The target is an MmcQ/YjbR family DNA-binding protein, possibly a single domain of it.

Target sequence: MRTKSLCRVKDPDTVVVMCPLEEKELLIAAAPEIYYETDHYKGWPAVLVRIHAISTAELALRLERAFAMQAPKTVLKAWRKQSV

Starting nanobody, numbered sequentially along its chain: QVQLVESGGGLVQAGGSLRLSCAASGSNFTILIAGWYRQAPGKQRELVAVITASGRTYYADSVEGRSTISSDNAKNTVYLQLSSLKPEDTAVYYCNAIILRSGGRISIENYWGQGTQVTVSS

Backbone model:
Amino acid sequence: MRTKSLCRVKDPDTVVVMCPLEEKELLIAAAPEIYYETDHYKGWPAVLVRIHAISTAELALRLERAFAMQAPKTVLKAWRKQSV
Amino acid sequence: QVQLVESGGGLVQAGGSLRLSCAASGSNFTILIAGWYRQAPGKQRELVAVITASGRTYYADSVEGRSTISSDNAKNTVYLQLSSLKPEDTAVYYCNAIILRSGGRISIENYWGQGTQVTVSS
Repeated sequence: MRTKSLCRVKDPDTVVVMCPLEEKELLIAAAPEIYYETDHYKGWPAVLVRIHAISTAELALRLERAFAMQAPKTVLKAWRKQSV
Repeated sequence: QVQLVESGGGLVQAGGSLRLSCAASGSNFTILIAGWYRQAPGKQRELVAVITASGRTYYADSVEGRSTISSDNAKNTVYLQLSSLKPEDTAVYYCNAIILRSGGRISIENYWGQGTQVTVSS
């Protein structure tokens, strides 16, 4: 598997995290103080995250989901077997 | 301010085992996700294993069943146990982590270690 970015620091207050489009819409609707998008990212599977507004636990979950989105099928299979 | 240091590499005969360690040092940080990558001469760097903050683990096909990634959060250390080693496992192994820094301004940073050589002789 080639290395792919799970996230990218956009500026000191914002990280861009890979995210499915339907999930992004729900996150922005539920917590616009944390999650947003700009016109540049419309239609792109990534959400902008305000670092100072998100808890460490939620950020770790977002990164875990970003990895799962990009991982090969066999890696995802092992993921399910090793939960908790 | 955070540094990742790998250790545990070396020369081992085929069929043998090694335990690689990646110690994160510094203050006021949290490892959000960590992993091991490797690069053999003339090849692209490839994912070996990942461990998440929740403790879920992932393995590349090439090492599944022959490796275990784990963490000791109290020591900020991530381990990769390799077993049933083959000559094709010869590579430089790199630790990678996405780290939240919380001293002063909060930031998210991607760190790589310098690498540790694993050489498997037949």

All structures and binding outcomes here were predicted by computer, and none was measured.

## Design 1: R56A/Y58V/I98F

In the nanobody's CDR2, R56 formed a salt bridge with target E64, and Y58 lay against target F67 and V75. I98 in CDR3 touched target L6. Changing all three was predicted to weaken binding, so the starting design stayed. No reliable pose emerged. Removing a charge and an aromatic ring while enlarging position 98 left several possible causes.

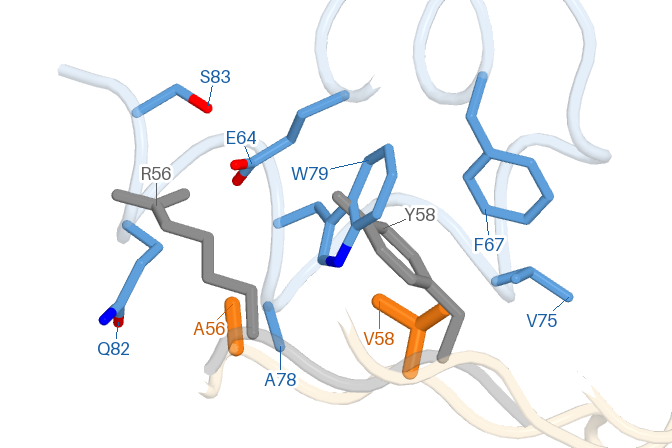
Y58V and R56A near target E64, F67 and V75, with old side chains gray, new ones orange and target residues blue. Here and below, any dashes link polar atoms that lie close in one sampled model; the discussion ignores those that don't recur across predictions.

## Design 2: Y58E

This design changed only Y58, the ring beside target F67 and V75. Predicted affinity decreased, and the complex could not be modelled with confidence. A charged glutamate was probably a poor partner for these nonpolar side chains.

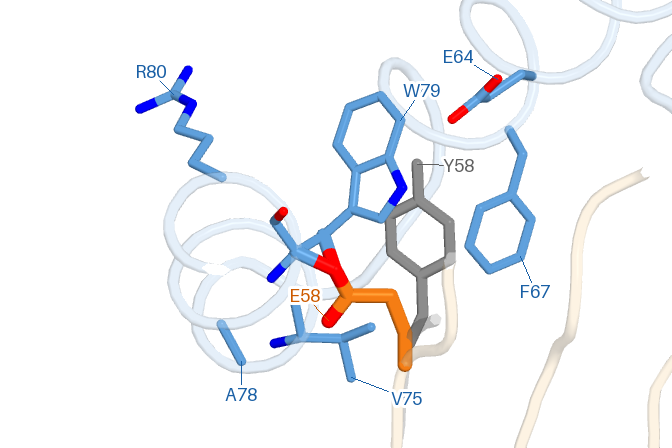
Y58E with target E64, F67, V75 and W79.

## Design 3: L100V/I108L

Both changes lay in CDR3, where L100 had rested on target T56 and I108 on target V15 and L59. The pair brought a predicted gain and became the best design so far. The pose shifted: V100 only grazed T56, and L108 kept V15 but left L59. Meanwhile, the nanobody's R105 formed a salt bridge with target D13 and both hydrogen-bonded to and packed against target H52. The benefit may have come from this repositioning of the loop.

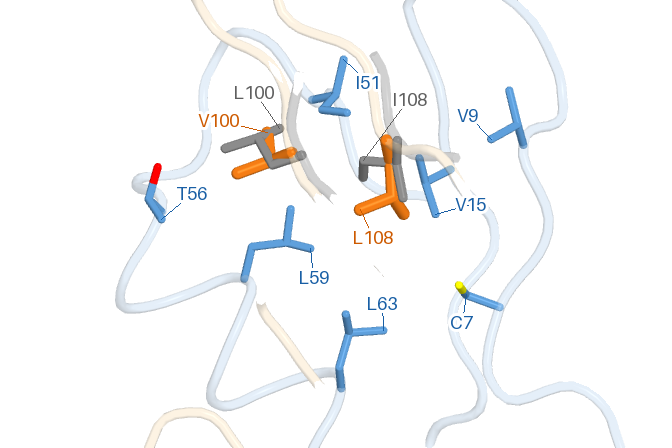
I108L and L100V among target V15, I51, T56 and L59.

## Design 4: Y58F/R105Y/I106G

Y58 now lay against target F67 and A78. In CDR3, R105 held target D13 and H52, and I106 touched target I51. The triple change was predicted to bind worse. In a shifted pose, F58 still packed against the target's F67, V75 and W79, but Y105 and G106 made only glancing contact. The weakened CDR3 contacts were a plausible cause, though no change was isolated.

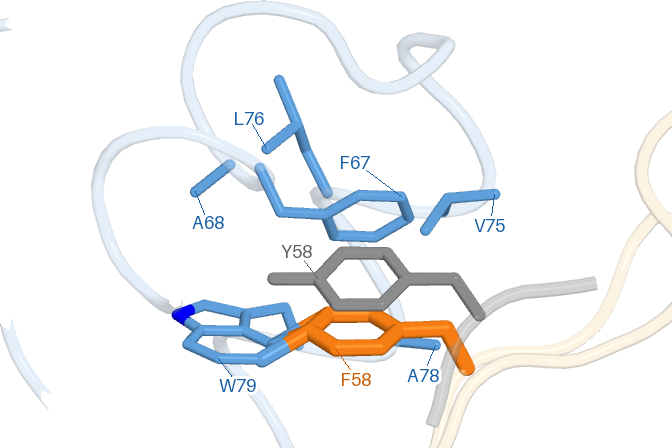
Y58F beside target F67, V75, A78 and W79.

## Design 5: V50M

V50 in CDR2 sat against target F67. Methionine there gave a predicted loss. M50 still reached F67, but the nanobody's I33 traded target L6 and F67 for L63, and R105 lost its hydrogen bond to target H52. The longer side chain may have disturbed its neighbours' packing.

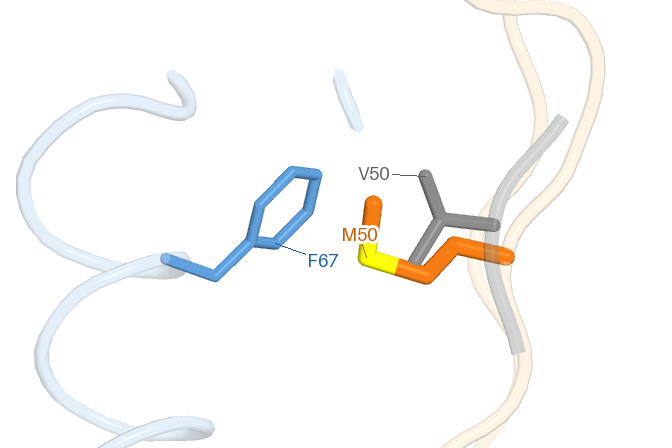
V50M next to target F67.

## Design 6: L32F

L32 in CDR1 packed against L59 and L63 on a target helix. With phenylalanine in its place, predicted affinity decreased sharply, and no dependable pose was found. The larger ring may not have fitted with the rest of the interface as it then stood.

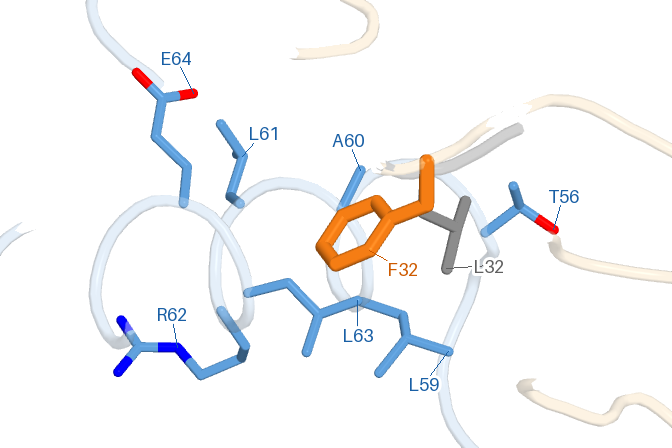
L32F near target T56, L59, A60 and L63, with the variant laid onto the earlier design's pose.

## Design 7: R105T

This change replaced the CDR3 arginine that paired with target D13 and bonded to target H52. The design was predicted to bind worse. T105 hardly reached H52 and made no salt bridge, suggesting that arginine's length and charge were useful in this pose.

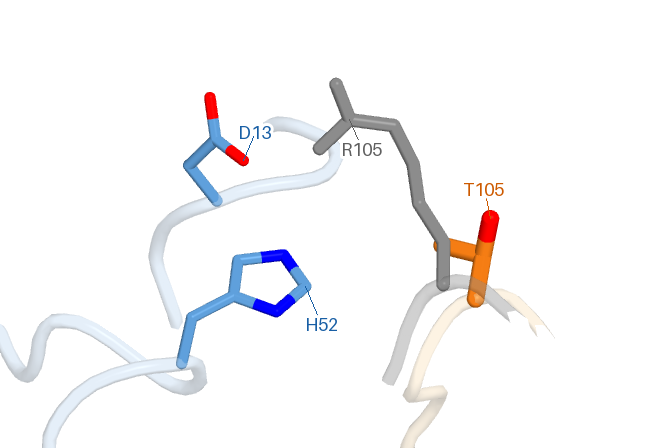
R105T with target D13 and H52.

## Design 8: L32I/S54R/V100L

L32 touched target L59 and L63, S54 in CDR2 hydrogen-bonded to target E64, and V100 brushed target T56. Together the changes produced a predicted loss. The pose was too uncertain to show which was responsible.

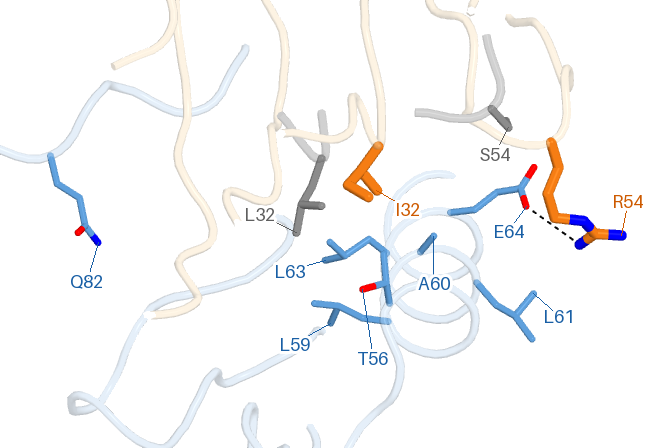
L32I and S54R near target L59, A60, L63 and E64.

## Design 9: L32F/E109G

The replacement of L32, which lay on target L59 and L63, was paired with a change to E109, a CDR3 residue with no steady target contact. The design was predicted to bind far worse and had no reliable pose. This resembled L32F alone, so glycine at 109 was not enough to accommodate the ring.

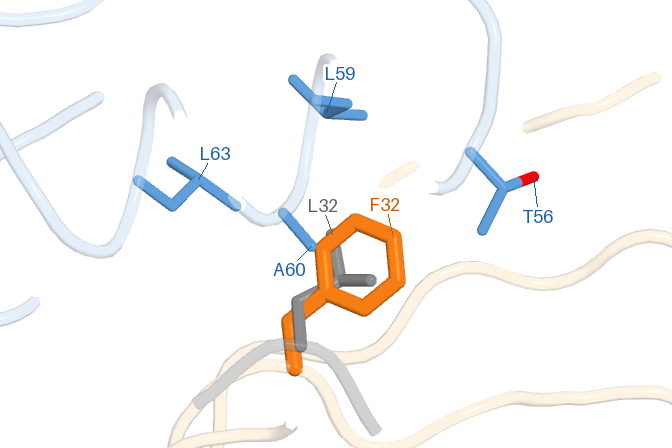
L32F beside target T56, L59, A60 and L63.

## Design 10: I106G

This change removed the CDR3 side chain that packed against target I51. Predicted affinity fell. G106 only skimmed target P12, and neighbouring R105 lost its hold on target H52. Isoleucine probably both supplied nonpolar contact and helped to position the loop.

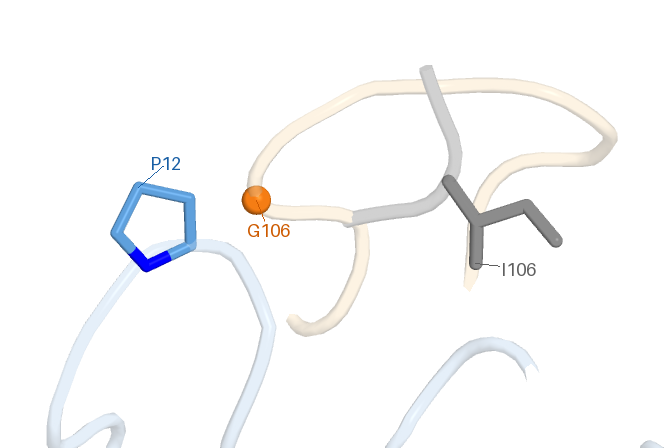
I106G near target P12, with the old binder laid onto the new pose.

## Design 11: R56N

R56 formed a salt bridge with target E64 and touched target W79, but also lay near the like charge of target R80. Asparagine left predicted affinity about the same, and the change was not kept. N56 hydrogen-bonded to E64 and packed against it. Relief from repulsion may have offset the lost salt bridge.

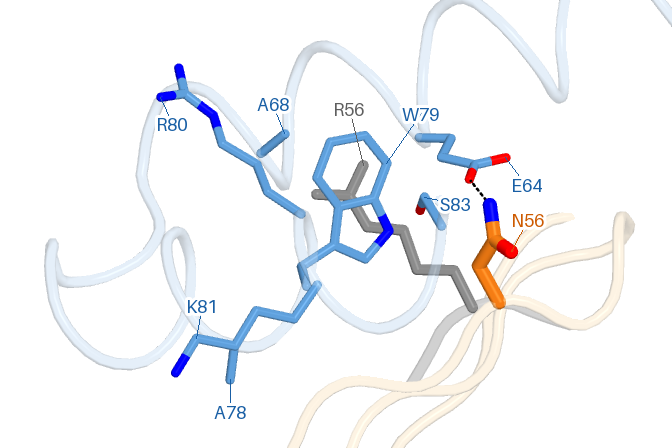
R56N with target E64, W79 and R80.

## Design 12: L32I/T52S

L32 rested on target L59 and L63, and T52 in CDR2 on target E64. These chemically modest changes caused a large predicted loss, with no trustworthy pose. Isoleucine branches closer to the backbone than leucine, and serine lacks threonine's methyl group, so either could have spoiled a close fit.

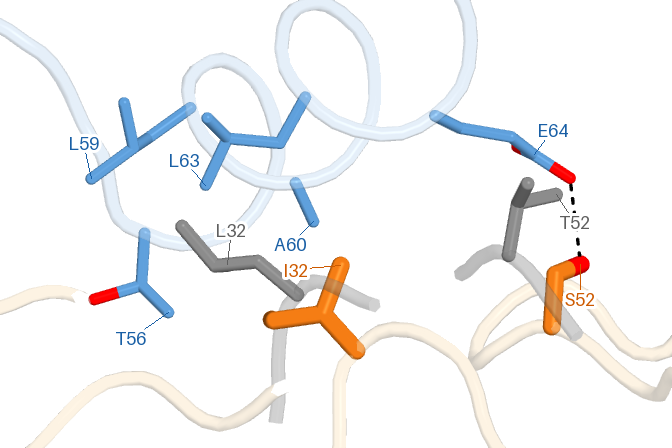
L32I and T52S near target L59, L63 and E64.

## Design 13: T30G/Y58L

T30 in CDR1 touched target T56, while Y58 lay against target F67 and A78. The pair was predicted to bind much worse, and its placement was uncertain. Every design without an aromatic ring at 58 had now lacked a reliable pose, which suggested that the ring mattered, although T30G may have contributed here.

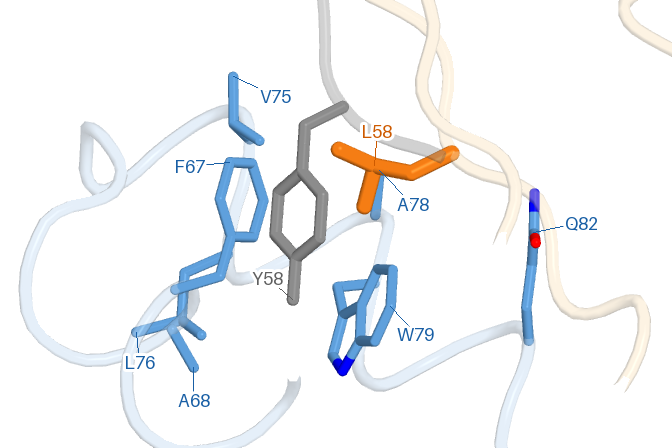
Y58L among target F67, V75, A78 and W79.

## Design 14: R56H/S107T

R56 contacted target E64 and W79 and sat close to target R80, while S107 in CDR3 grazed target I51. Predicted binding was essentially unchanged, and neither change was kept. H56 hydrogen-bonded to E64 and packed against both E64 and W79, while T107 made no steady contact. As with asparagine, a hydrogen bond seemed able to stand in for the salt bridge.

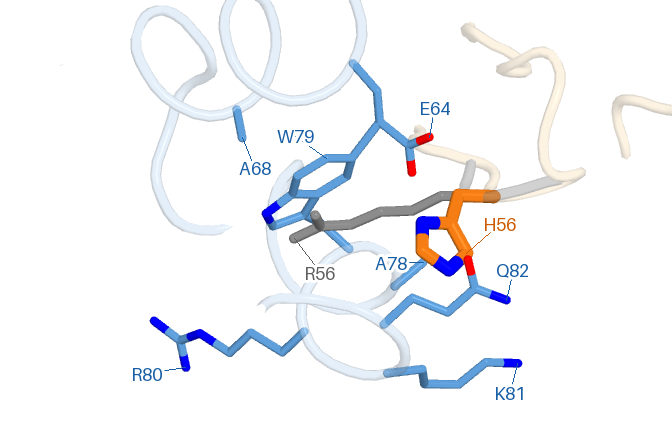
R56H beside target E64, W79 and R80.

## Design 15: E109G

E109 in CDR3, which had no lasting contact with the target, was now changed alone. Predicted affinity increased, making this the best design so far. G109 made no steady contact either, but the pose shifted. The nanobody's T57 gained a hydrogen bond to target Q82, and R105 lost its bond to target H52. The contacts did not clearly explain the gain, which may have reflected altered loop flexibility or charge.

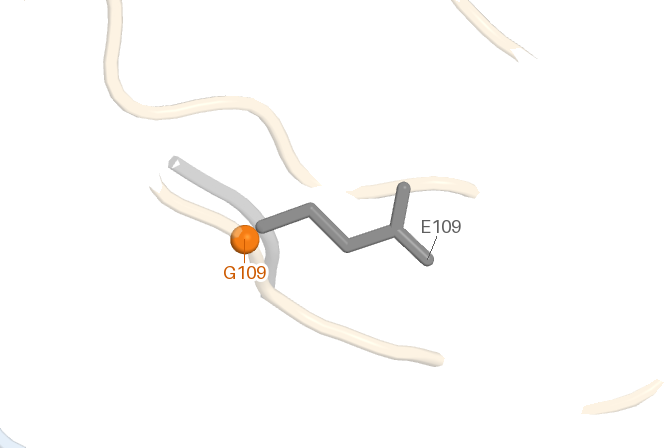
E109G, with no target residue close enough to be drawn.

## Design 16: T52Q/S54R/R56H

All three CDR2 residues engaged target E64: T52 and S54 through hydrogen bonds, and R56 through a salt bridge. T52 and R56 also touched target W79. Replacing them together gave a predicted loss. The nanobody adopted a different pose, with Q52 and H56 bonded to the backbone of target A30 and R54 making no steady contact. Altering the whole cluster around E64 probably removed an anchor for the earlier orientation.

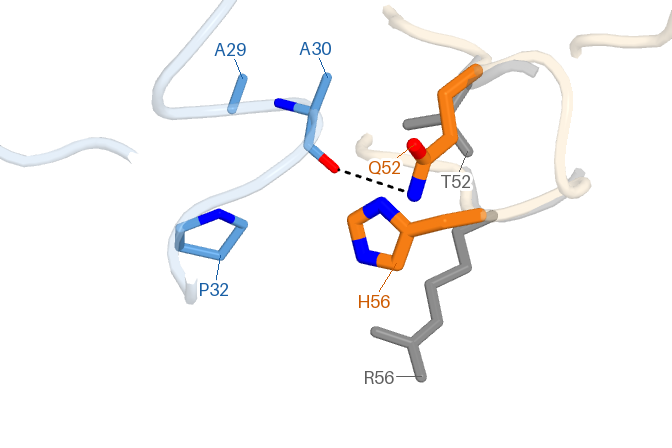
R56H and T52Q near target A29, A30 and P32, with the old binder laid onto the new pose.

## Design 17: L32F/V50M/V100L

L32 packed against target L59, A60 and L63, V50 touched target F67, and V100 brushed target T56. The combination was predicted to bind worse. In a shifted pose, F32 kept leucine's partners and added T56, M50 reached target W79 as well as F67, and L100 grazed L59. Elsewhere, the nanobody's I33 lost target L6, its framework L47 lost F67, and its T57 lost the bond to target Q82. The ring could evidently fit in this setting. V50M, unfavourable on its own earlier, may have contributed to the loss.

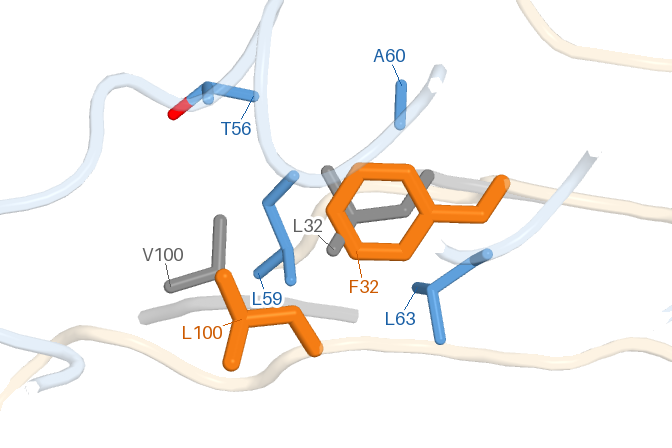
L32F and V100L with target T56, L59, A60 and L63.

## Design 18: L32F/S54R/V100L

Here the changes to L32, on target L59, A60 and L63, and to V100, at the edge of target T56, were joined by one to S54, which hydrogen-bonded to target E64. This design was predicted to bind better and became the best design so far.

The pose shifted, and F32 covered target T56, L59, A60 and L63. R54 lay along target A60, L61 and E64 and formed a salt bridge with E64, while L100 met target I51. The nanobody's T57 backbone bonded to target W79, and its Y58 to target T74, although T30 and L47 lost their contacts. L32F had given a large predicted loss in design 9, which differed only in lacking S54R and V100L. The ring therefore seemed to need support from one or both, perhaps through the adjusted pose.

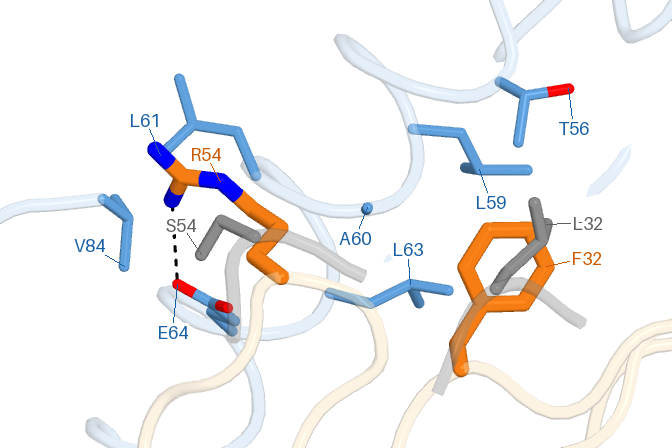
L32F and S54R beside target T56, L59, A60, L61, L63 and E64.

## Design 19: T57Y

T57 in CDR2 used its backbone to hydrogen-bond to target W79 and Q82. Tyrosine brought a predicted gain and was kept. Y57 preserved those bonds and packed against Q82, and the nanobody's R56 gained a hydrogen bond to the backbone of W79. Because the existing bonds came from the backbone, the side chain was probably free to grow and add contact.

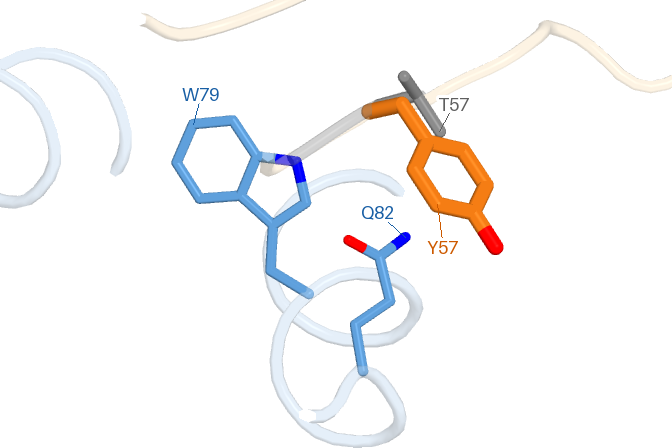
T57Y with target W79 and Q82.

## The overall best design

Design 19 was the best overall. It had a confidently modelled interface and was predicted to bind far better than the starting nanobody. It carried L32F, S54R, T57Y, I108L and E109G, with position 100 back at its original leucine.

Final sequence: QVQLVESGGGLVQAGGSLRLSCAASGSNFTIFIAGWYRQAPGKQRELVAVITARGRYYYADSVEGRSTISSDNAKNTVYLQLSSLKPEDTAVYYCNAIILRSGGRISLGNYWGQGTQVTVSS

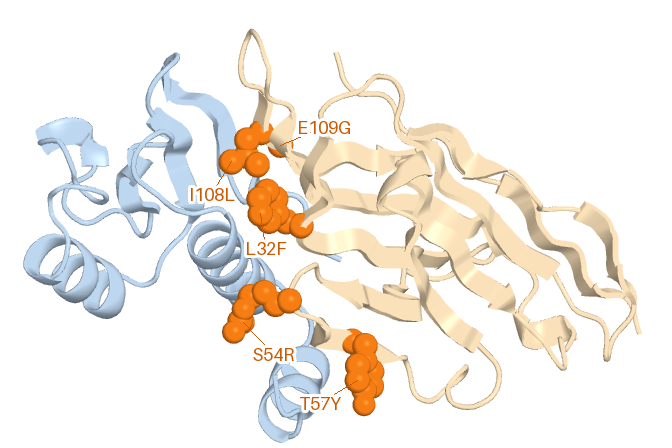
The final complex, with the target pale blue, the binder pale orange and side chains that differ from the start as orange spheres.

## What the predictions favored

The predictions favored nonpolar cover for the target helix bearing L59, L63 and F67, supplied by the nanobody's F32, I33, V50, I98 and L108. Phenylalanine at 32 was favored only alongside R54 and L100. Target E64 was best served by a cluster of hydrogen-bonding and positive side chains: T52, R54 and R56 in CDR2. Position 56 had also tolerated asparagine or histidine in an earlier pose.

Toward the target's C-terminus, the predictions favored tyrosine at 57 against target Q82, with backbone bonds to W79 and Q82, and tyrosine at 58 against target T74 and V75. In CDR3, they favored a nonpolar side chain at 106 for target I51 and glycine over glutamate at 109. Arginine at 105 helped in an earlier pose, though it was not among the final contacts.

The predictions argued against a non-aromatic residue at 58, methionine at 50, glycine at 106, threonine at 105 and replacing the whole E64 cluster at once. Isoleucine at 32 also accompanied predicted losses, although it was never tried alone.